Mutating a minibinder against a secreted protein from Actinokineospora

The target was a secreted protein from Actinokineospora, possibly a single domain of it.

Target sequence: MAPASATTLVIPCTPDPANNRWSCTNRPNTEIIDDHVTVGHLQRSRNYFFCRQDGDGPLGTHWIYTRADNGNYGFARGNDVFETDGLPDC

Starting binder sequence: NNVLESEEDRLAAVQVVQMYRQEGVDVPANPELARLAEKFETGAEPTTEADDLRLNSLLMEAAQ

Modelled complex:
């Protein structure tokens, strides 16, 4: 049995199926972007997210759809939201 | 759009502190940051939304 302390703490996205959303951990003040424009931020680090959209570039970027603190909808950069593999495709 | 589950929020904060430590932030060098990080990491006292927002602000400032 390997000790858990040998790995970084990772908290997976948790489904909230009644509301078709997932709670996930994100970096503090994650920027929320719509069509290349910053539309808001997520100040706290645990938020609800709706779906994941993989990019089609050679480096394989991905984006996570959510609602910012100010109520605007948009995408967080995939590197700002942890362990999102379980989210549905947008 | 924030999740308001105190244990889930606490563990997410611990994950974020670990991430900043791995990125080179010297948490012990800032006493307020160290105190708040310990509060989330031990879970000995209830944490609040204000604690969470303050922790995040201090982490971002320290990472500059």
């Amino acid at each position: 049995m390997a000790p858990a302390s040998a790995t970084t703490l990772v908290i997976p996205c948790t489904p909230d199926p009644a509301n078709n959303r997932w709670s996930c951990t994100n970096r503090p003040n994650t920027e929320i972007i719509d069509d290349h424009v910053t539309v808001g931020h997520l100040q706290r680090s645990r938020n609800y997210f709706f779906c994941r959209q993989d990019g089609d570039g050679p480096l394989g970027t991905h984006w996570i759809y959510t609602r910012a603190d100010n109520g605007n909808y948009g995408f967080a950069r995939g590197n700002d939201v942890f362990e999102t593999d379980g989210l549905p495709d947008c | 759009n924030n999740v308001l589950e105190s244990e889930e929020d606490r563990l997410a904060a611990v994950q974020v502190v670990q991430m900043y430590r791995q990125e080179g932030v010297d948490v012990p060098a800032n006493p307020e940051l160290a105190r708040l990080a310990e509060k989330f990491e031990t879970g000995a006292e209830p944490t609040t939304e204000a604690d969470d927002l303050r922790l995040n602000s201090l982490l971002m400032e320290a990472a500059q």

Every structure and binding outcome described here was predicted by computation, and none was measured.

The first candidate changed asparagine 2 to histidine and leucine 53 to glutamate. It was predicted to be a far weaker binder than the reference, meaning the best design so far, here the starting sequence. His2, in the binder's opening loop, stayed against target Arg44 and added a hydrogen bond to it. In helix 3, Leu53 had rested on target Gln43 and Arg44, whereas Glu53 only grazed Gln43. Losing that nonpolar contact was the likelier cause, although the mutations were not tested separately.

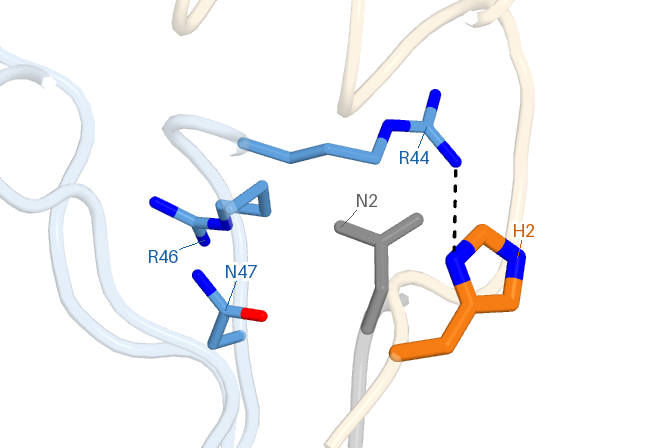
Asparagine 2 to histidine, with the old side chain in gray, the new one in orange, and target Arg44, Arg46 and Asn47 in blue. Throughout, dashed lines are the polar contacts of just the one model drawn; some don't hold up in repeat predictions, and the text doesn't count them.

The binder with glutamate 8 to aspartate and asparagine 56 to serine underperformed the reference in the prediction. Asp8, in helix 1, kept the salt bridge to target Arg46 but no longer lay against its side chain. Ser56, in helix 3, still reached target Pro28 and the backbone of Gln43 but lost the hydrogen bond to Ser45. Both replacements were shorter, suggesting that reach mattered as well as charge or polarity.

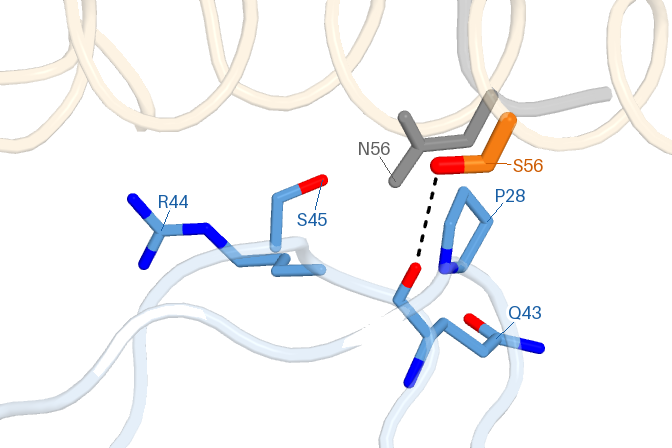
Asparagine 56 to serine, with target Pro28, Gln43, Arg44 and Ser45.

The binder bearing alanine 12 to valine and aspartate 52 to serine was expected to stick to the target worse than the reference. In helix 1, Val12 retained target Arg46 but exchanged Thr25 for Ile11 and Ser45. In helix 3, Asp52 had formed a salt bridge with target Arg44, while the uncharged Ser52 made no lasting contact. Either the added bulk or the lost interaction could have been responsible.

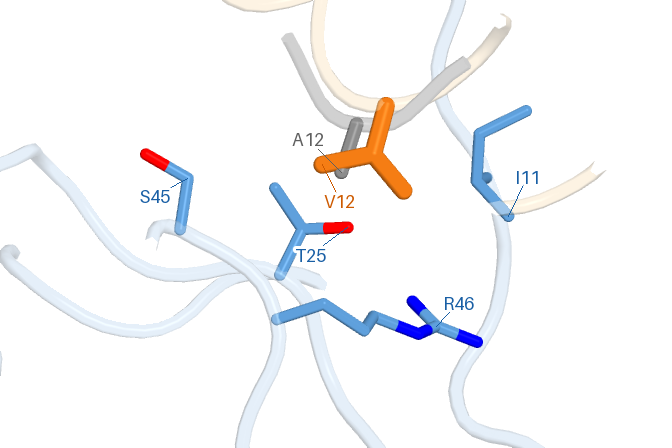
Alanine 12 to valine, with target Ile11, Thr25, Ser45 and Arg46.

The variant with asparagine 1 to leucine and glutamine 22 to asparagine was predicted to be a stronger binder, and it became the reference. The mutated residues explained little: Leu1 had no persistent target contact, and Asn22, in helix 1, hydrogen-bonded to target Thr8 as glutamine had. Elsewhere, binder Ala12 gained contact with target Ser45, and binder Asp52 traded its Arg44 salt bridge for hydrogen bonds to the backbone and side chain of Ser45. A small shift in seating may have helped.

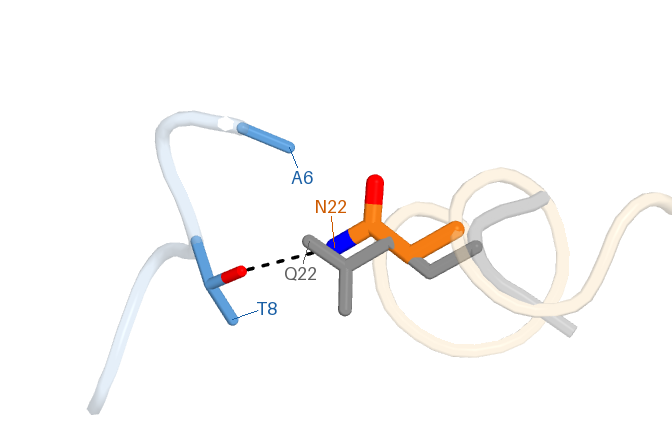
Glutamine 22 to asparagine, with target Ala6 and Thr8.

With aspartate 52 to tyrosine and methionine 60 to phenylalanine, the binder fell far short of the reference in the prediction. Tyr52 lay against target Arg44 and Ser45 and bonded to the backbone of Ser45 and Arg46, but lost the bond to the Ser45 side chain. Phe60, in helix 3, kept target Asn29 but gave up Pro28. Contacts made by binder Glu8 and Ala12 also changed, so the rigid rings may have displaced the binder.

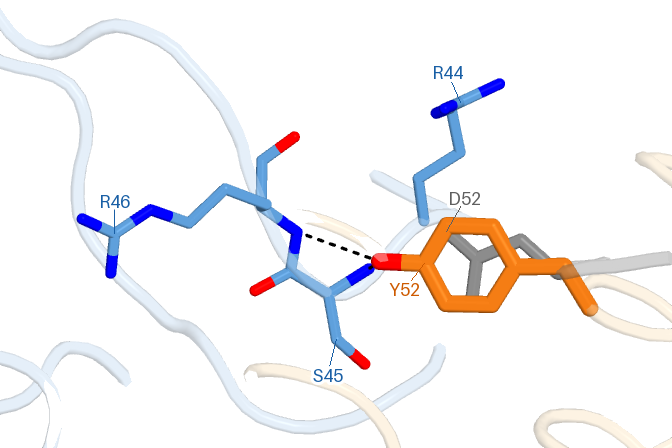
Aspartate 52 to tyrosine, with target Arg44, Ser45 and Arg46.

The binder bearing glutamate 8 to arginine and glutamate 23 to lysine was predicted to hold the target far worse than the reference. These helix 1 glutamates had formed salt bridges, Glu8 with target Arg46 and Glu23 with target Arg27. No reliable bound arrangement emerged, so new contacts could not be read. Placing positive charges opposite arginines probably turned attraction into repulsion.

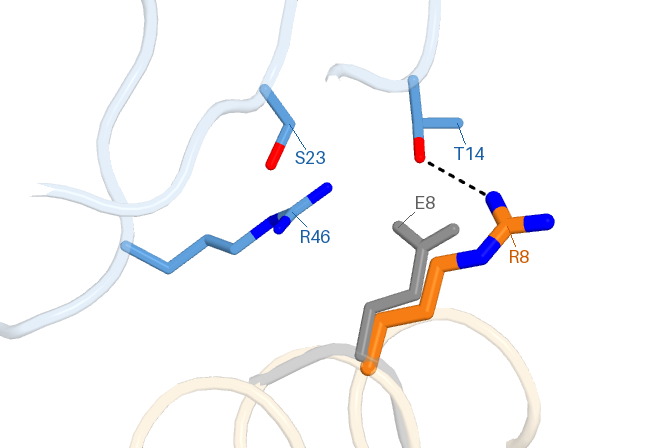
Glutamate 8 to arginine, with target Thr14, Ser23 and Arg46.

The variant with glutamate 8 to glutamine and leucine 11 to methionine was a weaker binder than the reference by prediction. Gln8 preserved the hydrogen bond that Glu8 made to target Thr14 in the reference, but could not form the salt bridge with Arg46. Met11, in helix 1, covered target Leu9 and Ile11 as leucine had. Since glutamine nearly matches glutamate in shape, the missing charge was the most plausible explanation.

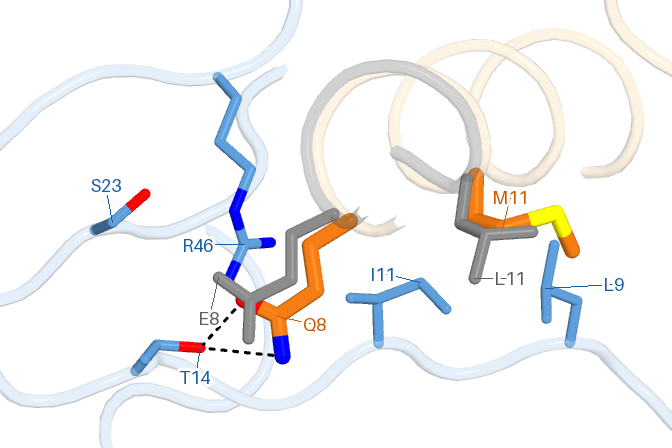
Glutamate 8 to glutamine and leucine 11 to methionine, with target Leu9, Ile11, Thr14, Ser23 and Arg46.

The binder with asparagine 56 to phenylalanine alone was computed to underperform the reference by a wide margin. Asn56 had sat against target Pro28 while hydrogen-bonding to Ser45 and the backbone of Gln43. With phenylalanine, the binder could not be placed with confidence. The ring could supply neither bond and was probably too large for this polar site.

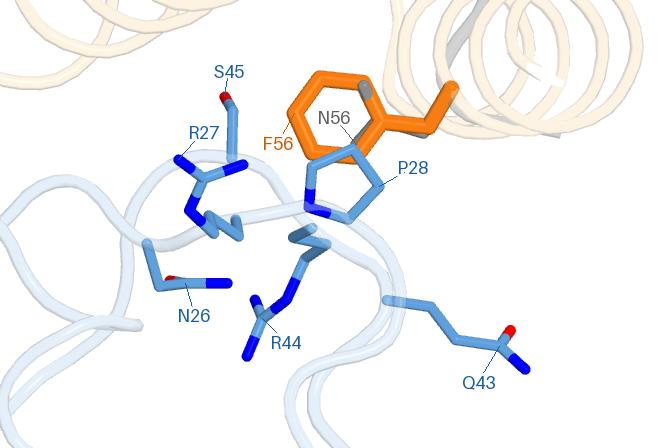
Asparagine 56 to phenylalanine, with target Pro28, Gln43, Arg44 and Ser45.

Bearing glutamate 8 to histidine and glutamate 49 to glutamine, the binder was expected to stick far worse than the reference. His8 lost target Thr14 and Arg46 and touched Ile11 instead. Gln49, in helix 3, remained against target Arg44 without the former salt bridge, and binder Asp52 lost its hydrogen bonds to target Ser45. The damage at position 8 fitted the earlier candidates, but this pair could not separate it from any effect at position 49.

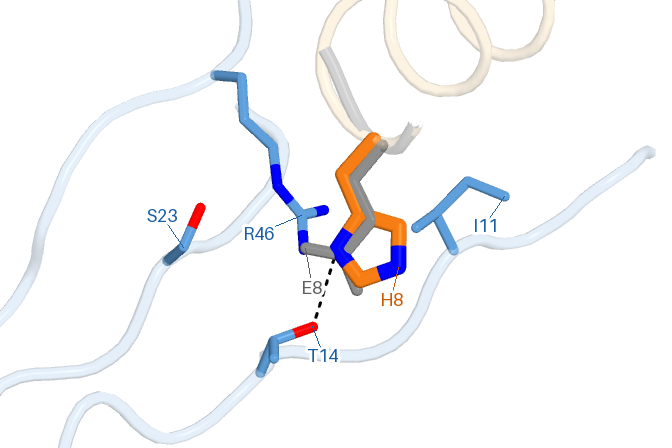
Glutamate 8 to histidine, with target Ile11, Thr14, Ser23 and Arg46.

The glutamate 49 to valine variant was predicted to be a stronger binder and became the new reference. Val49 kept the contact with target Arg44 while giving up the salt bridge. Arginine has a hydrocarbon stem beneath its charged tip, and a compact nonpolar neighbor may have suited it better than a flexible, solvated glutamate. Because this charge was dispensable, His8 looked the likelier source of the previous candidate's decline.

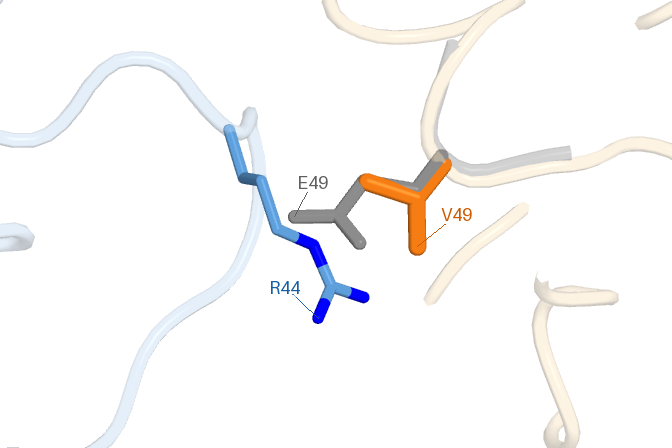
Glutamate 49 to valine, with target Arg44.

The binder with valine 16 to proline greatly underperformed the reference in the prediction. Pro16 still touched target Pro28, but binder Glu8 no longer rested on target Thr14, and binder Ala12 lost target Ser45. Proline lacks the amide hydrogen that a helix needs, so it probably distorted helix 1 and moved these residues.

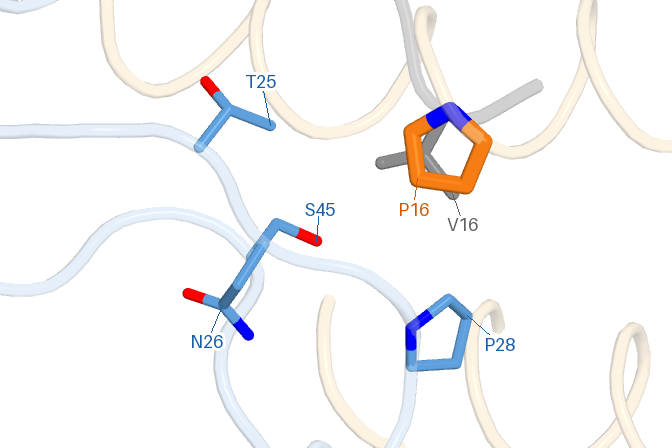
Valine 16 to proline, with target Thr25, Asn26, Pro28 and Ser45.

The binder bearing leucine 4 to valine and alanine 12 to serine was predicted to stick better than the reference, and replaced it. Ser12 kept alanine's contacts with target Thr25, Ser45 and Arg46 and added hydrogen bonds to Thr25 and Arg46. In the opening loop, Leu4 had only brushed target Arg44 and Val4 made no stable contact, while neighboring Glu5 gained a salt bridge to Arg44. A small hydroxyl in a close polar site was an attractive explanation, though the loop mutation may have contributed.

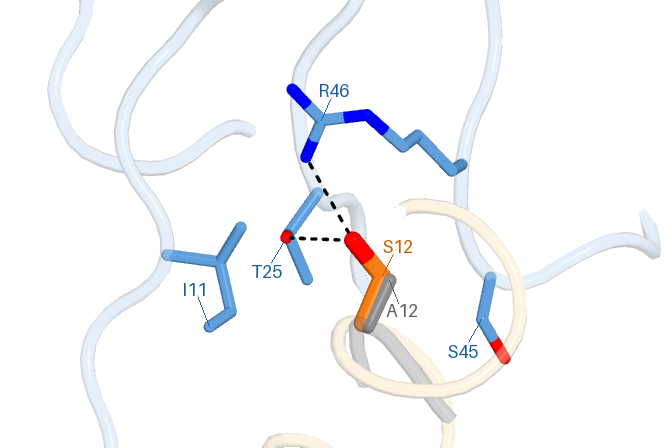
Alanine 12 to serine, with target Ile11, Thr25, Ser45 and Arg46.

The variant with serine 12 to lysine and leucine 53 to lysine was computed to be a far weaker binder than the reference, and it yielded no dependable bound structure. Ser12 had fitted closely beside target Arg46, and Leu53 had lain against target Arg44. Each mutation put a long, positive side chain next to an arginine, so repulsion was likely, as was crowding at position 12.

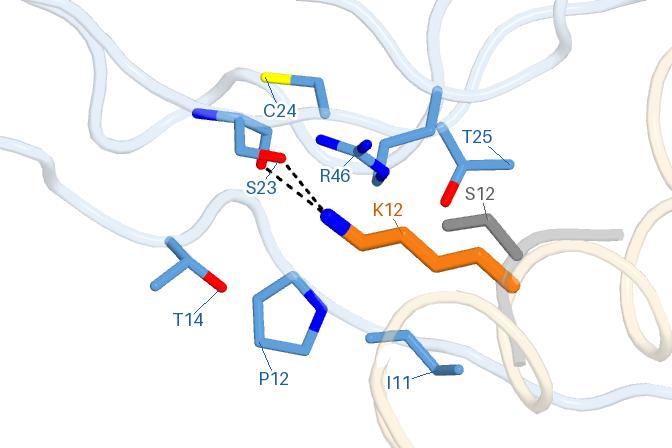
Serine 12 to lysine, with target Ile11, Thr14, Thr25 and Arg46.

With leucine 11 to phenylalanine and aspartate 52 to valine, the binder was predicted to lag far behind the reference. Phe11 kept target Ile11 but lost Leu9, and binder Gln18 lost its bond to the Leu9 backbone. Val52 touched target Arg44 but could not hydrogen-bond to Ser45, while binder Glu5 and Val49 lost their interactions with Arg44. Both helices thus lost contacts, and neither mutation could be singled out.

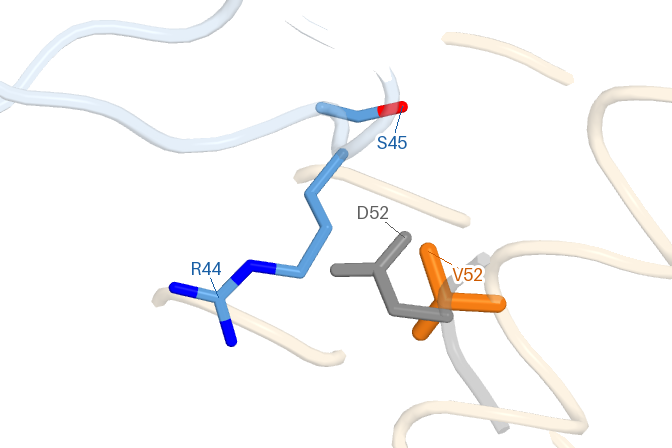
Aspartate 52 to valine, with target Arg44 and Ser45.

The binder bearing aspartate 9 to glutamate and leucine 53 to phenylalanine was expected to stick about as well as the reference, which was retained. Glu9, in helix 1, preserved aspartate's salt bridge to target Arg44 and also touched Arg46. Phe53 covered target Gln43 and Arg44 as leucine had. Set beside the glutamate and lysine candidates, this suggested that position 53 preferred a nonpolar side chain but allowed some variation in size.

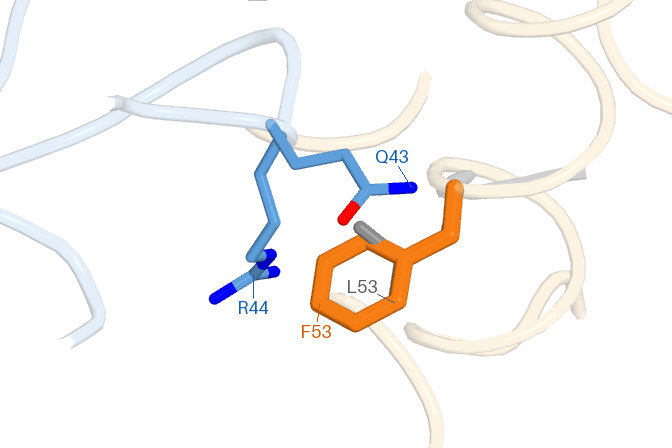
Leucine 53 to phenylalanine, with target Gln43 and Arg44.

The variant with serine 12 to threonine and aspartate 52 to glutamate was predicted to be a weaker binder than the reference. Thr12 kept the hydrogen bond to target Arg46 but lost the one to Thr25. Glu52 formed a salt bridge with target Arg44 and kept the bond to the Ser45 backbone, but lost the one to its side chain. Each residue had grown by only a carbon, suggesting a tight geometric requirement at one or both sites.

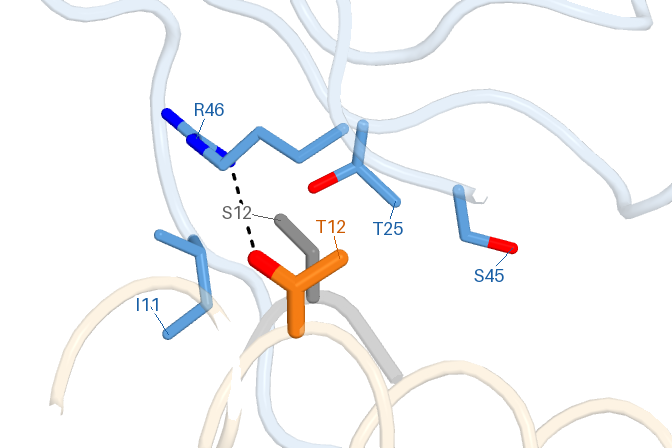
Serine 12 to threonine, with target Ile11, Thr25, Ser45 and Arg46.

The binder with glutamate 5 to glutamine roughly matched the reference in the prediction and was not carried forward. Gln5 made no lasting target contact, and the salt bridges from binder Glu5 and Asp9 to target Arg44 both disappeared. These ion pairs apparently contributed little, perhaps because they were exposed to water.

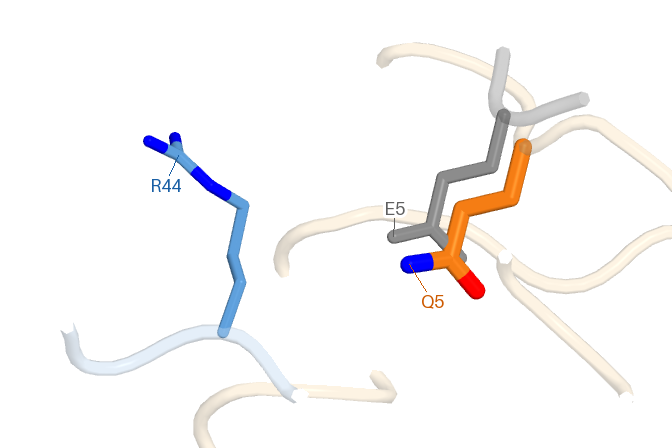
Glutamate 5 to glutamine, with target Arg44.

The binder bearing methionine 19 to leucine was computed to stick about as well as the reference, which again stood. In helix 1, Met19 had touched target Arg27 and Phe82, whereas Leu19 reached only Phe82. Nonpolar contact with the aromatic ring seemed sufficient.

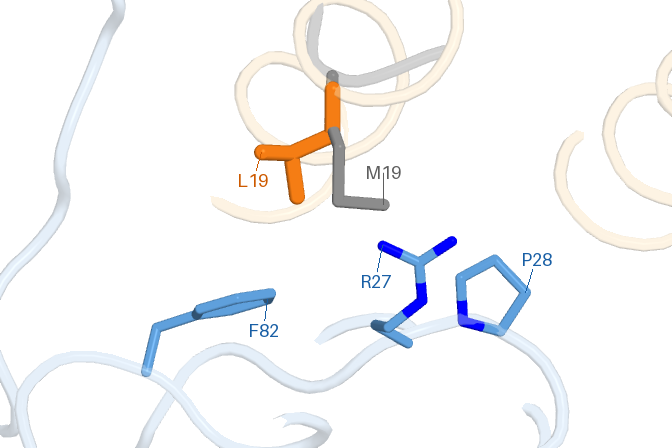
Methionine 19 to leucine, with target Arg27, Pro28 and Phe82.

The best design overall combined asparagine 1 to leucine, leucine 4 to valine, alanine 12 to serine, glutamine 22 to asparagine and glutamate 49 to valine. It was predicted to bind far better than the starting design, with a confidently modelled interface.

Final binder sequence: LNVVESEEDRLSAVQVVQMYRNEGVDVPANPELARLAEKFETGAEPTTVADDLRLNSLLMEAAQ

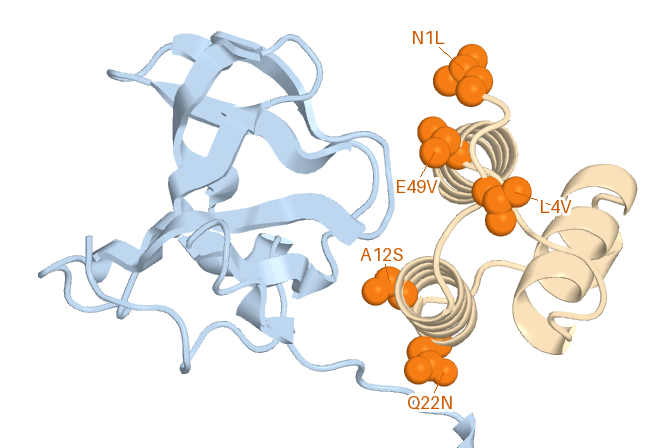
The final complex, with the target in pale blue, the binder in pale orange, and side chains that differ from the start as orange spheres.

Against this target, the predictions favored precisely sized polar residues around target Ser45 and Arg46. On helix 1, these were a glutamate at position 8, reaching target Thr14 and Arg46, and a small serine at 12, bonding to Thr25 and Arg46. On helix 3, they were Asp52 and Asn56, both bonding to target Ser45. Binder Glu23 paired with target Arg27, although its role, like that of most of these residues, was never tested alone.

Nonpolar side chains were favored around this polar center: valine at 49 and leucine or phenylalanine at 53 against target Arg44, and methionine or leucine at 19 against Phe82. Binder Leu11 and Val14 covered target Leu9, while binder Val16, Tyr20 and Met60 surrounded target Pro28. Binder Gln15 and Gln18 bonded to the backbone of target Ile11 and Leu9, respectively.

The predictions disfavored positive charges facing the target's arginines, loss of the glutamate at 8, larger side chains at 12, 52 and 56, serine at 52 or 56, charge at 53, and proline within helix 1. Salt bridges to target Arg44 appeared dispensable, and the predictions favored covering that arginine with nonpolar side chains over adding more acidic partners.